Engineer: The target is a response regulator from Bacteroidota: MMKQILLIDDDAIINYLHSHILRSKFPTIPIIVFENGLKALEYLNNNGTFSYLIFLDINMPIMSGWEFLEAVSTENTDLDLQIHLVTSSIDPADKLKAKQYPLVFSYLVKPLRVKDLTHLPHL

The starting antibody Fv, numbered sequentially along each chain, is: VH: EVQLVESGGGLVQPGGSLRLSCAASGFTLSSLWMHWVRQAPGKGLEWVASILAGMGTIYYADSVKGRFTISADTSKNTAYLQMNSLRAEDTAVYYCARDPDEDEEYFGKNFAYWGQGTLVTVSS VL: DIQMTQSPSSLSASVGDRVTITCRASQSIGSLLAWYQQKPGKAPKLLIYSDDILQSGVPSRFSGSRSGTDFTLTISSLQPEDFATYYCQQFSANSYPYTFGQGTKVEIK

A model of the two together, with the target as the first chain:
């Protein structure tokens, strides 16, 4: 079973930081960065043979995190996805909205912290 | 301290209806997933339905879709399963269940708490 | 639909034995698997979630592991209170999220 980590965030500094933190726990798993949800969705539609651990920002241009979640939740029944929202939003309504998506395992205010790694699966 | 108590089971004829209740205590039923799982006599476990209390997001198993309705009343701290058009194959012990205690940030994906069950018998 | 195939359907064992129960998913589910214990007339009890994480209060003699789509529950030294039926359960948002295996009955001797 091949595994990949997807970082989906339009902030290059956040993507760099999160890549560094995640490599400390998953040194051999490829990390692929997407600056918007649309590119990530196109990648999944063309490459959907892996188990994906996804770190997803909500507020992004072109395709938001919510639009991405809706697309993967409704259009693809065979992908092995585990999604962790990592976002700047502190609105309690956004957290409750996230809870409606069974694919979503966390609602984290960025940046990722070392303690958040203890809640990730062993891949 | 978390407790779930099912009630409303009993004997009913095919085509009949029952309403099951799951009274919750030791926590406030809001913004939490609640589930119904059934077990026919001598058989395994079968998931029936789930609801996100407070939001009304709902999933049903295909075997009950259109016949059963899950709901939650947060003011009464109670979840419900309205069962209509009952069939003999609906005969089972019905359990309610809840997701694990959650950190504010991490969502649990399993049935950490269960009630003791209520028996529904559908027979002529 | 994701099907969970549990094996064996039953087994007999003595106190102190190492017991292994296997559950196979019909397609990839990652680590989205839980194990439950059920005694006659009682509700199921969560033992393990996320394939290998022990629920609070569960004895350390219980452990879970995964190899691809094959999941294993191990009881390192069987105790009298461990005679029960065990179920695996998958959680996947892309099909029926709560498919259970058919169960494994662990019996004394």

Analyst: All structures and outcomes here are model predictions, not experimental measurements.

Engineer: Does heavy-chain phenylalanine 107 to tryptophan, with light-chain asparagine 94 to leucine, cost us any binding?

Analyst: Yes, predicted binding falls sharply, so the starting design remains our template. Heavy-chain Phe107 nestles among target Lys95, Ala98, Lys99 and Val104 through Tyr107, pairing backbones with target Phe105. Tryptophan keeps most of that, but neighboring heavy-chain Tyr106 loses its hydrogen bond to target Asp116. The larger ring may crowd the loop, though the leucine, newly against target Ser73 and Pro102, could also be responsible.

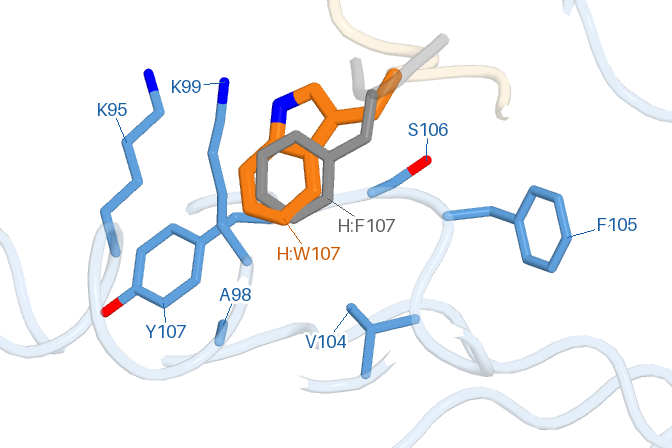
Heavy-chain phenylalanine 107 to tryptophan near target Lys99 and Phe105, with the old side chain gray, the new orange and target residues blue. Here and below, any dashes link polar atoms that lie close in one sampled model; the description keeps to bonds found in a majority of the models.

Engineer: Do heavy-chain methionine 55 to arginine and light-chain glycine 30 to serine weaken or strengthen the grip?

Analyst: They strengthen the predicted grip, and this mutant becomes the template. Arginine keeps methionine's packing against target Leu96 and Gln100, and its polar tip hydrogen-bonds to Gln100, which heavy-chain Thr57 releases. Serine retains the backbone bond to target Asp80 and adds one to the backbone of target Leu81. Either edit could explain the gain.

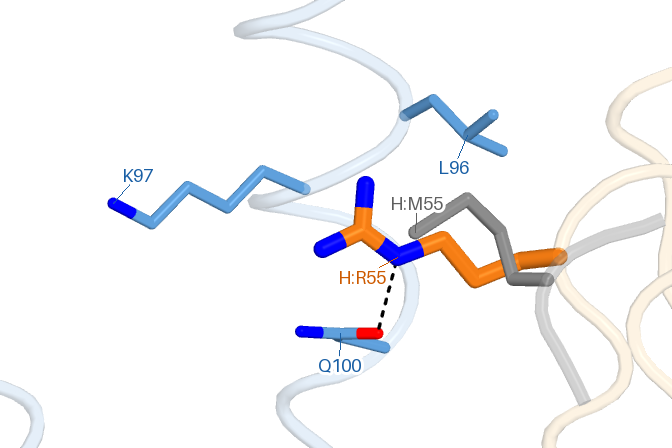
Heavy-chain methionine 55 to arginine, with target Leu96, Lys97 and Gln100.

Engineer: Are light-chain leucine 32 to tryptophan and phenylalanine 91 to tyrosine likely to hurt the interaction?

Analyst: Yes, the prediction is much worse. Both original residues rest on target Phe105. Tryptophan also reaches target Gln82 and Pro121, while tyrosine loses target Pro102, and hydrogen bonds to target His119 disappear elsewhere. The added bulk may fit poorly around Phe105.

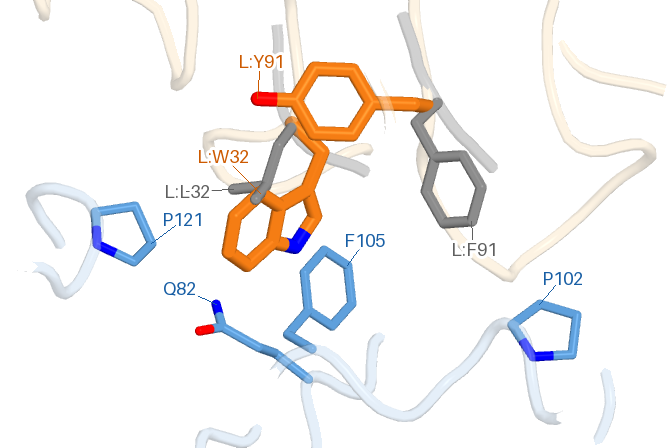
Light-chain leucine 32 to tryptophan and phenylalanine 91 to tyrosine, with target Gln82, Pro102, Phe105 and Pro121.

Engineer: Does heavy-chain phenylalanine 107 to leucine, with light-chain leucine 32 to proline, cost us binding?

Analyst: Yes, some binding is predicted to be lost. The smaller leucine no longer reaches target Lys95 or Tyr107. Proline still touches target Phe105 but may constrain its own loop. The binder shifts, and heavy-chain Ser31 loses its backbone bond to target Lys99.

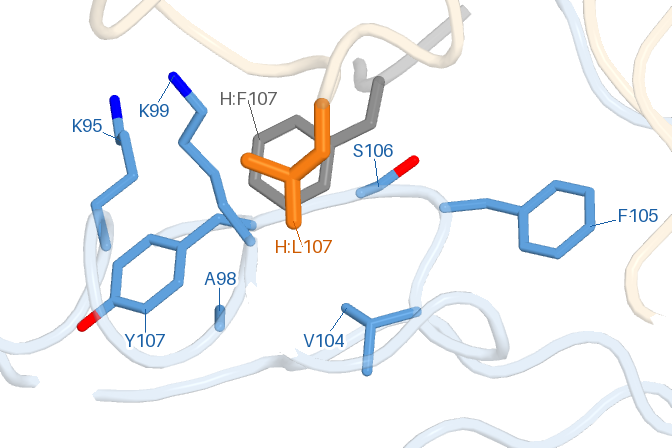
Heavy-chain phenylalanine 107 to leucine, with target Lys95, Phe105 and Tyr107.

Engineer: Is the grip weaker or stronger with heavy-chain phenylalanine 107 to lysine and light-chain serine 30 to valine?

Analyst: Far weaker in the prediction, and the model cannot place the binder reliably, so there are no new contacts to read. Lysine would bring positive charge into a greasy site flanked by target Lys95 and Lys99, and valine lacks serine's hydroxyl. Either might disrupt the fit.

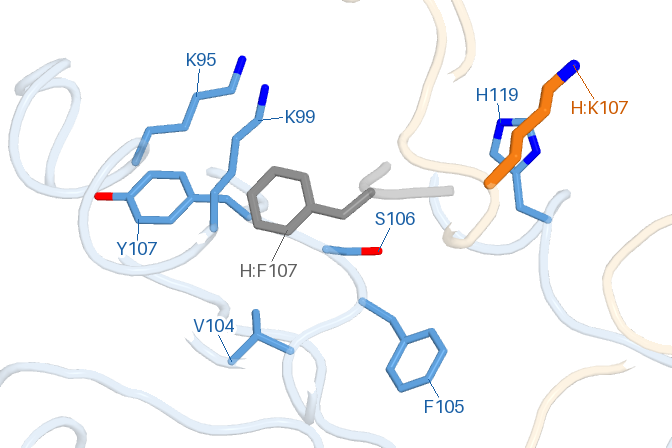
Heavy-chain phenylalanine 107 to lysine, laid onto the template's pose, with target Lys95, Lys99 and Phe105.

Engineer: Is light-chain isoleucine 29 to leucine likely to hurt the interaction?

Analyst: No, it is predicted to help, and it becomes the template. Isoleucine only grazes target Asp80. Leucine settles against target Ser51, Tyr52, Leu53, Pro121 and Leu123, while its backbone bonds to target Asp80 and Gln82. Branching farther from the backbone probably lets the loop engage this largely hydrophobic patch, outweighing the hydrogen bonds lost at target His119.

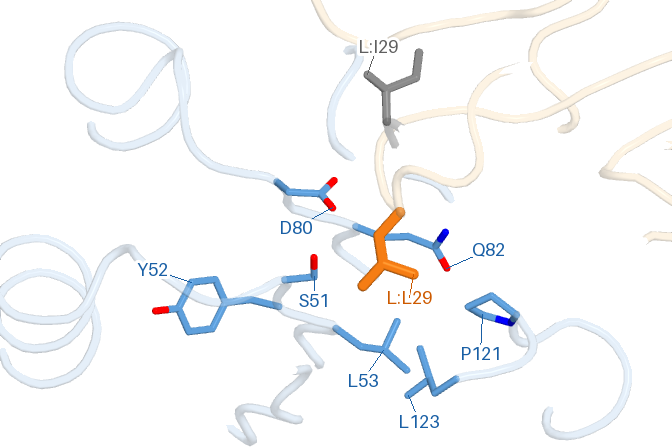
Light-chain isoleucine 29 to leucine, with the old binder laid onto the new pose, near target Tyr52, Leu53 and Leu123.

Engineer: Do light-chain leucine 29 to tryptophan and leucine 32 to methionine cost us anything?

Analyst: Yes, a great deal of predicted binding. Tryptophan reaches target Lys3 and Ile29 but gives up target Ser51, Tyr52 and the backbone bond to Asp80. Methionine simply keeps the contact with target Phe105. That suggests an oversized ring, although the edits are not separated.

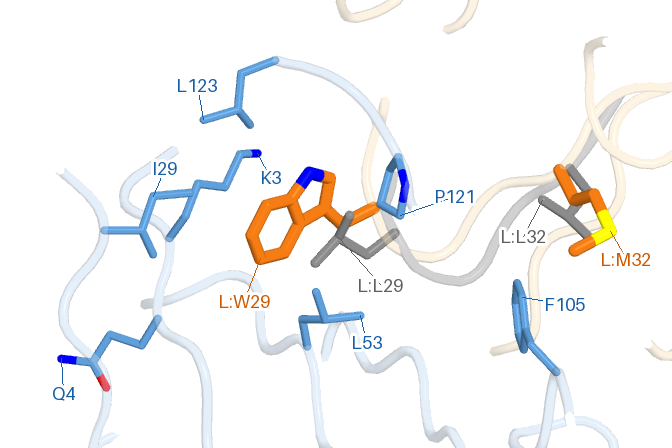
Light-chain leucine 29 to tryptophan and leucine 32 to methionine, with target Lys3, Leu53 and Phe105.

Engineer: Do heavy-chain arginine 55 to leucine and light-chain serine 30 to proline loosen or tighten the grip?

Analyst: They loosen the modelled grip. In this template, arginine forms a salt bridge with target Glu70 and a hydrogen bond with target Gln100, whereas leucine only packs against target Leu96 and Gln100. Proline has no amide hydrogen to donate, and the backbone bond to target Asp80 disappears. Either loss could matter.

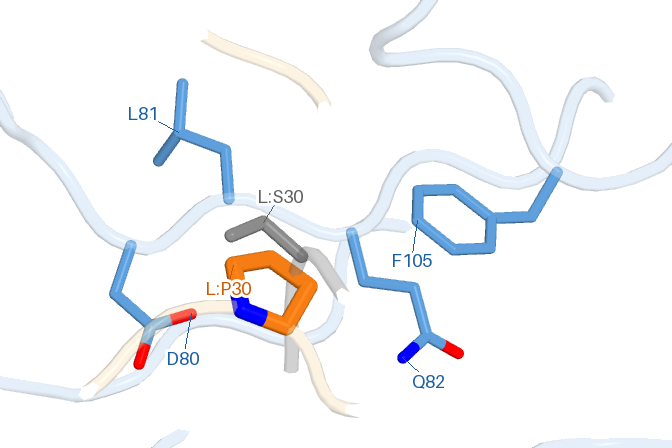
Light-chain serine 30 to proline, with target Asp80, Leu81 and Gln82.

Engineer: Are heavy-chain arginine 55 to isoleucine and phenylalanine 107 to isoleucine likely to hurt?

Analyst: No, the predicted interaction stays about the same, and we keep the template. Ile55 trades arginine's polar bonds for packing on target Leu96 and Gln100. Ile107 covers less surface but keeps the backbone pairing with target Phe105. New hydrogen bonds from the light-chain loops to target Leu81 and His119 may compensate. Neither original side chain appears indispensable.

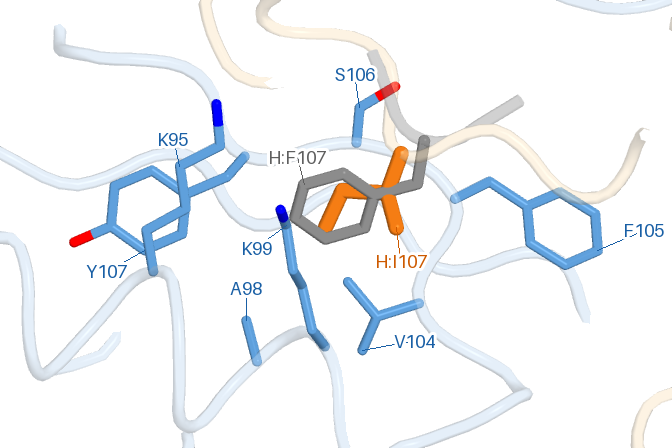
Heavy-chain phenylalanine 107 to isoleucine, with target Lys99, Phe105 and Ser106.

Engineer: Does heavy-chain aspartate 99 to threonine, with light-chain phenylalanine 91 to tyrosine, cost us binding?

Analyst: Yes, predicted binding drops. Aspartate only brushes target Lys99, and threonine makes no lasting contact. Tyrosine adds a hydrogen bond to the backbone of target Pro102, but the binder shifts and light-chain Leu29 leaves target Ser51, Tyr52 and Leu53. The local gain may come at the expense of that distant anchor.

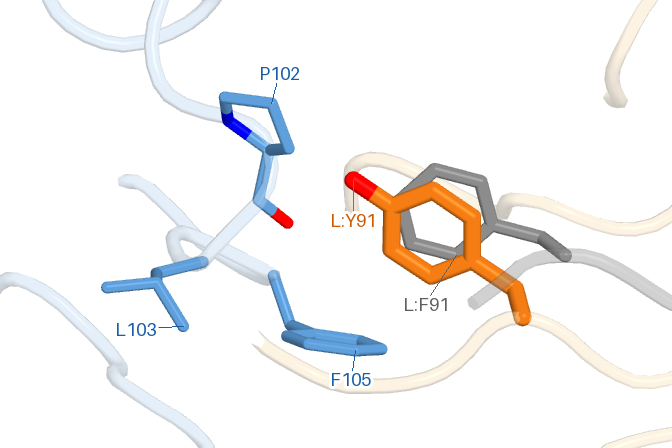
Light-chain phenylalanine 91 to tyrosine, with target Pro102, Leu103 and Phe105.

Engineer: Does heavy-chain leucine 32 to tyrosine weaken or strengthen the grip?

Analyst: Neither; the computed grip is essentially unchanged, so the template stays. Leucine hardly meets target Lys99, while tyrosine lies against target Leu96 and its neighbors gain hydrogen bonds to target Gln100. Heavy-chain Glu105 loses its salt bridge to target Arg113, however, which may cancel the benefit.

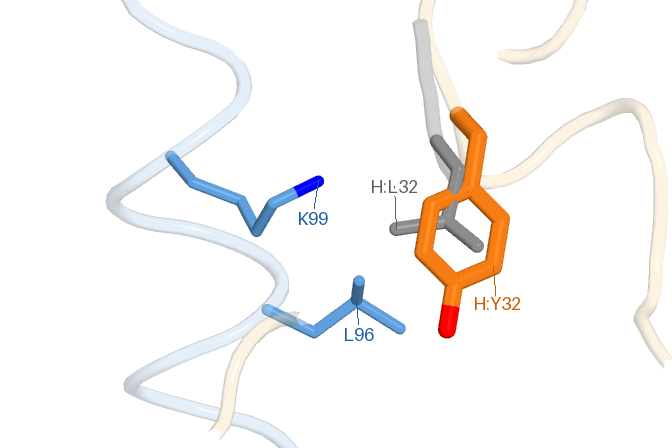
Heavy-chain leucine 32 to tyrosine, with target Leu96 and Lys99.

Engineer: Are light-chain serine 30 to tyrosine and alanine 93 to methionine likely to harm the interaction?

Analyst: Yes, severely, according to the prediction. Tyrosine abandons the backbone bond to target Asp80 and occupies the patch around target Tyr52 and Leu53, which light-chain Leu29 no longer touches. Methionine meets target Pro102 and Leu103, just as alanine does. The tyrosine seems to displace a better-fitting neighbor, though methionine may contribute.

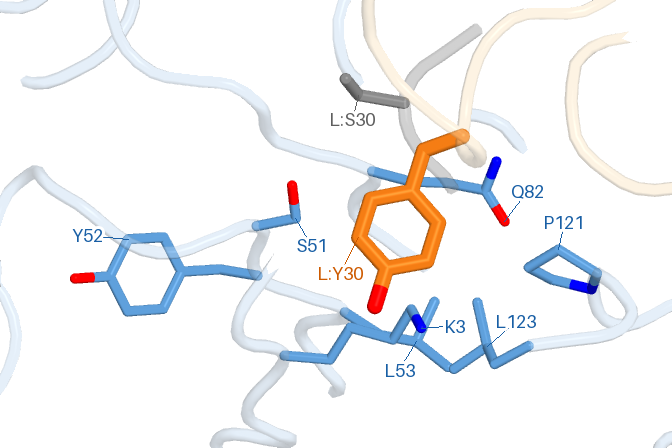
Light-chain serine 30 to tyrosine, with the old binder laid onto the new pose, near target Tyr52, Leu53 and Pro121.

Engineer: Does heavy-chain tyrosine 106 to phenylalanine cost us any binding?

Analyst: Yes, predicted binding is lower. Tyrosine lies against target Leu108 and His119 and hydrogen-bonds to target Asp116. Phenylalanine keeps His119 and touches target Ser106, but loses Leu108 and the bond. Only the hydroxyl is removed, so it probably both supplies that bond and positions the ring.

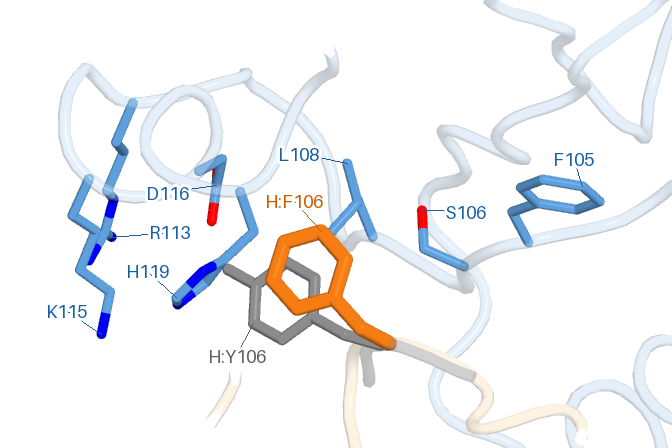
Heavy-chain tyrosine 106 to phenylalanine, with target Leu108, Asp116 and His119.

Engineer: Do light-chain aspartate 51 to glutamate and proline 97 to serine weaken or strengthen the grip?

Analyst: They strengthen it in the model, and this mutant becomes the template. Neither original residue has a stable target contact. Glutamate just skims target His122, and serine stays clear, so their contacts do not explain the gain. Light-chain Tyr96 now rests on target Pro102 and heavy-chain Arg55 on target Lys97, suggesting an indirect change in how the loops sit.

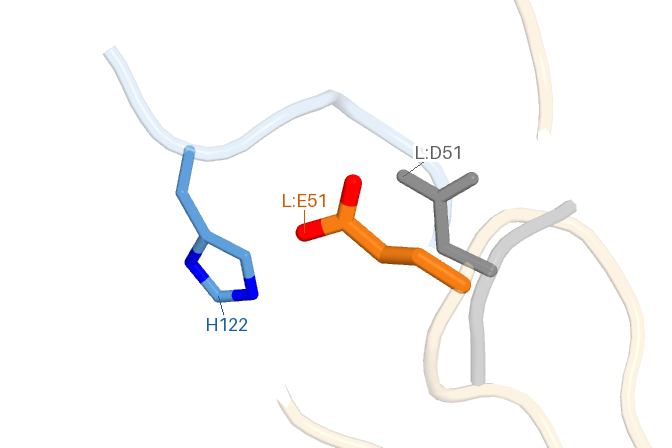
Light-chain aspartate 51 to glutamate, with target His122.

Engineer: Are heavy-chain arginine 55 to methionine and light-chain serine 30 to glycine likely to hurt?

Analyst: Yes, restoring these starting residues is predicted to hurt. Methionine keeps target Leu96 but loses target Lys97 and Gln100. Glycine keeps the bond to target Asp80 but loses the backbone pairing with target Leu81. This supports the arginine and serine as a pair, without showing which matters more.

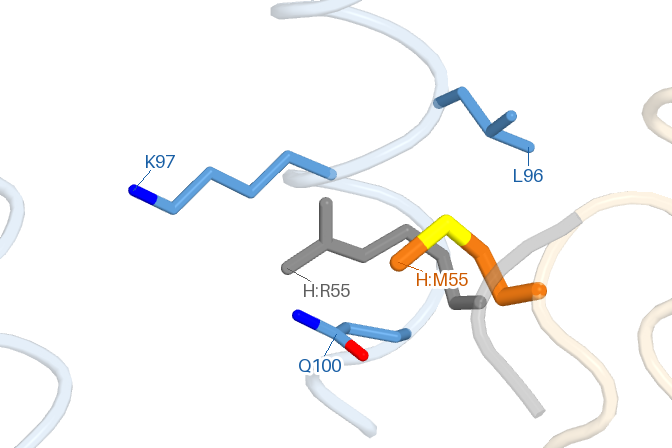
Heavy-chain arginine 55 to methionine, with target Leu96, Lys97 and Gln100.

Engineer: Does heavy-chain tyrosine 106 to methionine, with light-chain tyrosine 96 to arginine, cost us binding?

Analyst: Yes, the predicted loss is large. Methionine touches only target Ser106, giving up target Leu108, His119 and Asp116. Arginine leaves target Pro102 and bonds to the backbone of target Ser73. Both edits replace a packed ring with a flexible chain, and both may contribute.

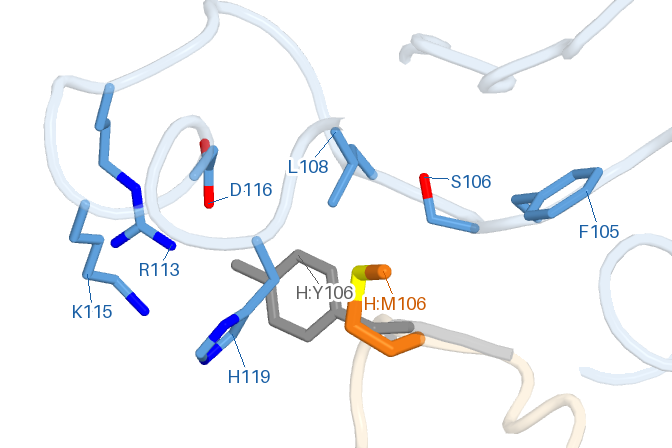
Heavy-chain tyrosine 106 to methionine, with target Ser106, Leu108, Asp116 and His119.

Engineer: Which design comes out best overall?

Analyst: The one combining heavy-chain methionine 55 to arginine with light-chain isoleucine 29 to leucine, glycine 30 to serine, aspartate 51 to glutamate and proline 97 to serine. It is predicted to bind far better than the start, with a confidently modelled interface. Its sequence is: VH: EVQLVESGGGLVQPGGSLRLSCAASGFTLSSLWMHWVRQAPGKGLEWVASILAGRGTIYYADSVKGRFTISADTSKNTAYLQMNSLRAEDTAVYYCARDPDEDEEYFGKNFAYWGQGTLVTVSS VL: DIQMTQSPSSLSASVGDRVTITCRASQSLSSLLAWYQQKPGKAPKLLIYSEDILQSGVPSRFSGSRSGTDFTLTISSLQPEDFATYYCQQFSANSYSYTFGQGTKVEIK

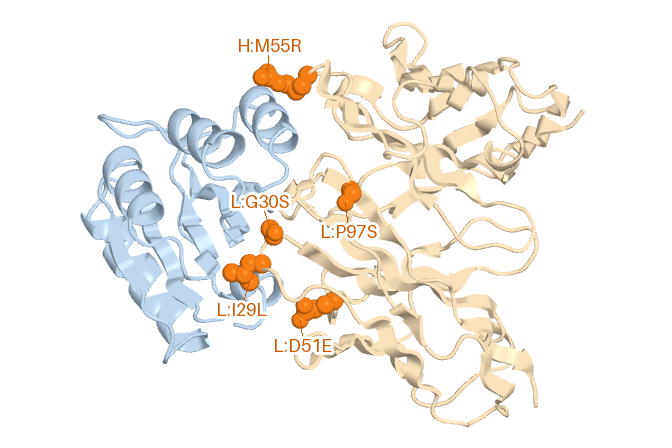
The final complex, with the target pale blue, the binder pale orange and side chains that differ from the start as orange spheres.

Engineer: What does this target want from a binder?

Analyst: The predictions favor a heavy-chain loop that pairs backbones with target Phe105 and Tyr107. Heavy-chain position 106 suits tyrosine, with its hydroxyl reaching target Asp116. Heavy-chain position 107 suits a hydrophobic side chain: phenylalanine, although isoleucine is tolerated in one combination. Light-chain position 29 favors leucine against target Leu53, Pro121 and Leu123. Light-chain Ser30, bonding to target Asp80 and Leu81, is favored together with heavy-chain Arg55 at target Gln100. Light-chain Glu51 and Ser97 also help as a pair, perhaps indirectly.

The predictions argue against removing the hydroxyl of heavy-chain Tyr106. Less certainly, since these come from paired edits, they disfavor lysine or tryptophan at heavy-chain 107, large rings at light-chain 29, 30 and 32, proline at light-chain 30 or 32, and tyrosine at light-chain 91.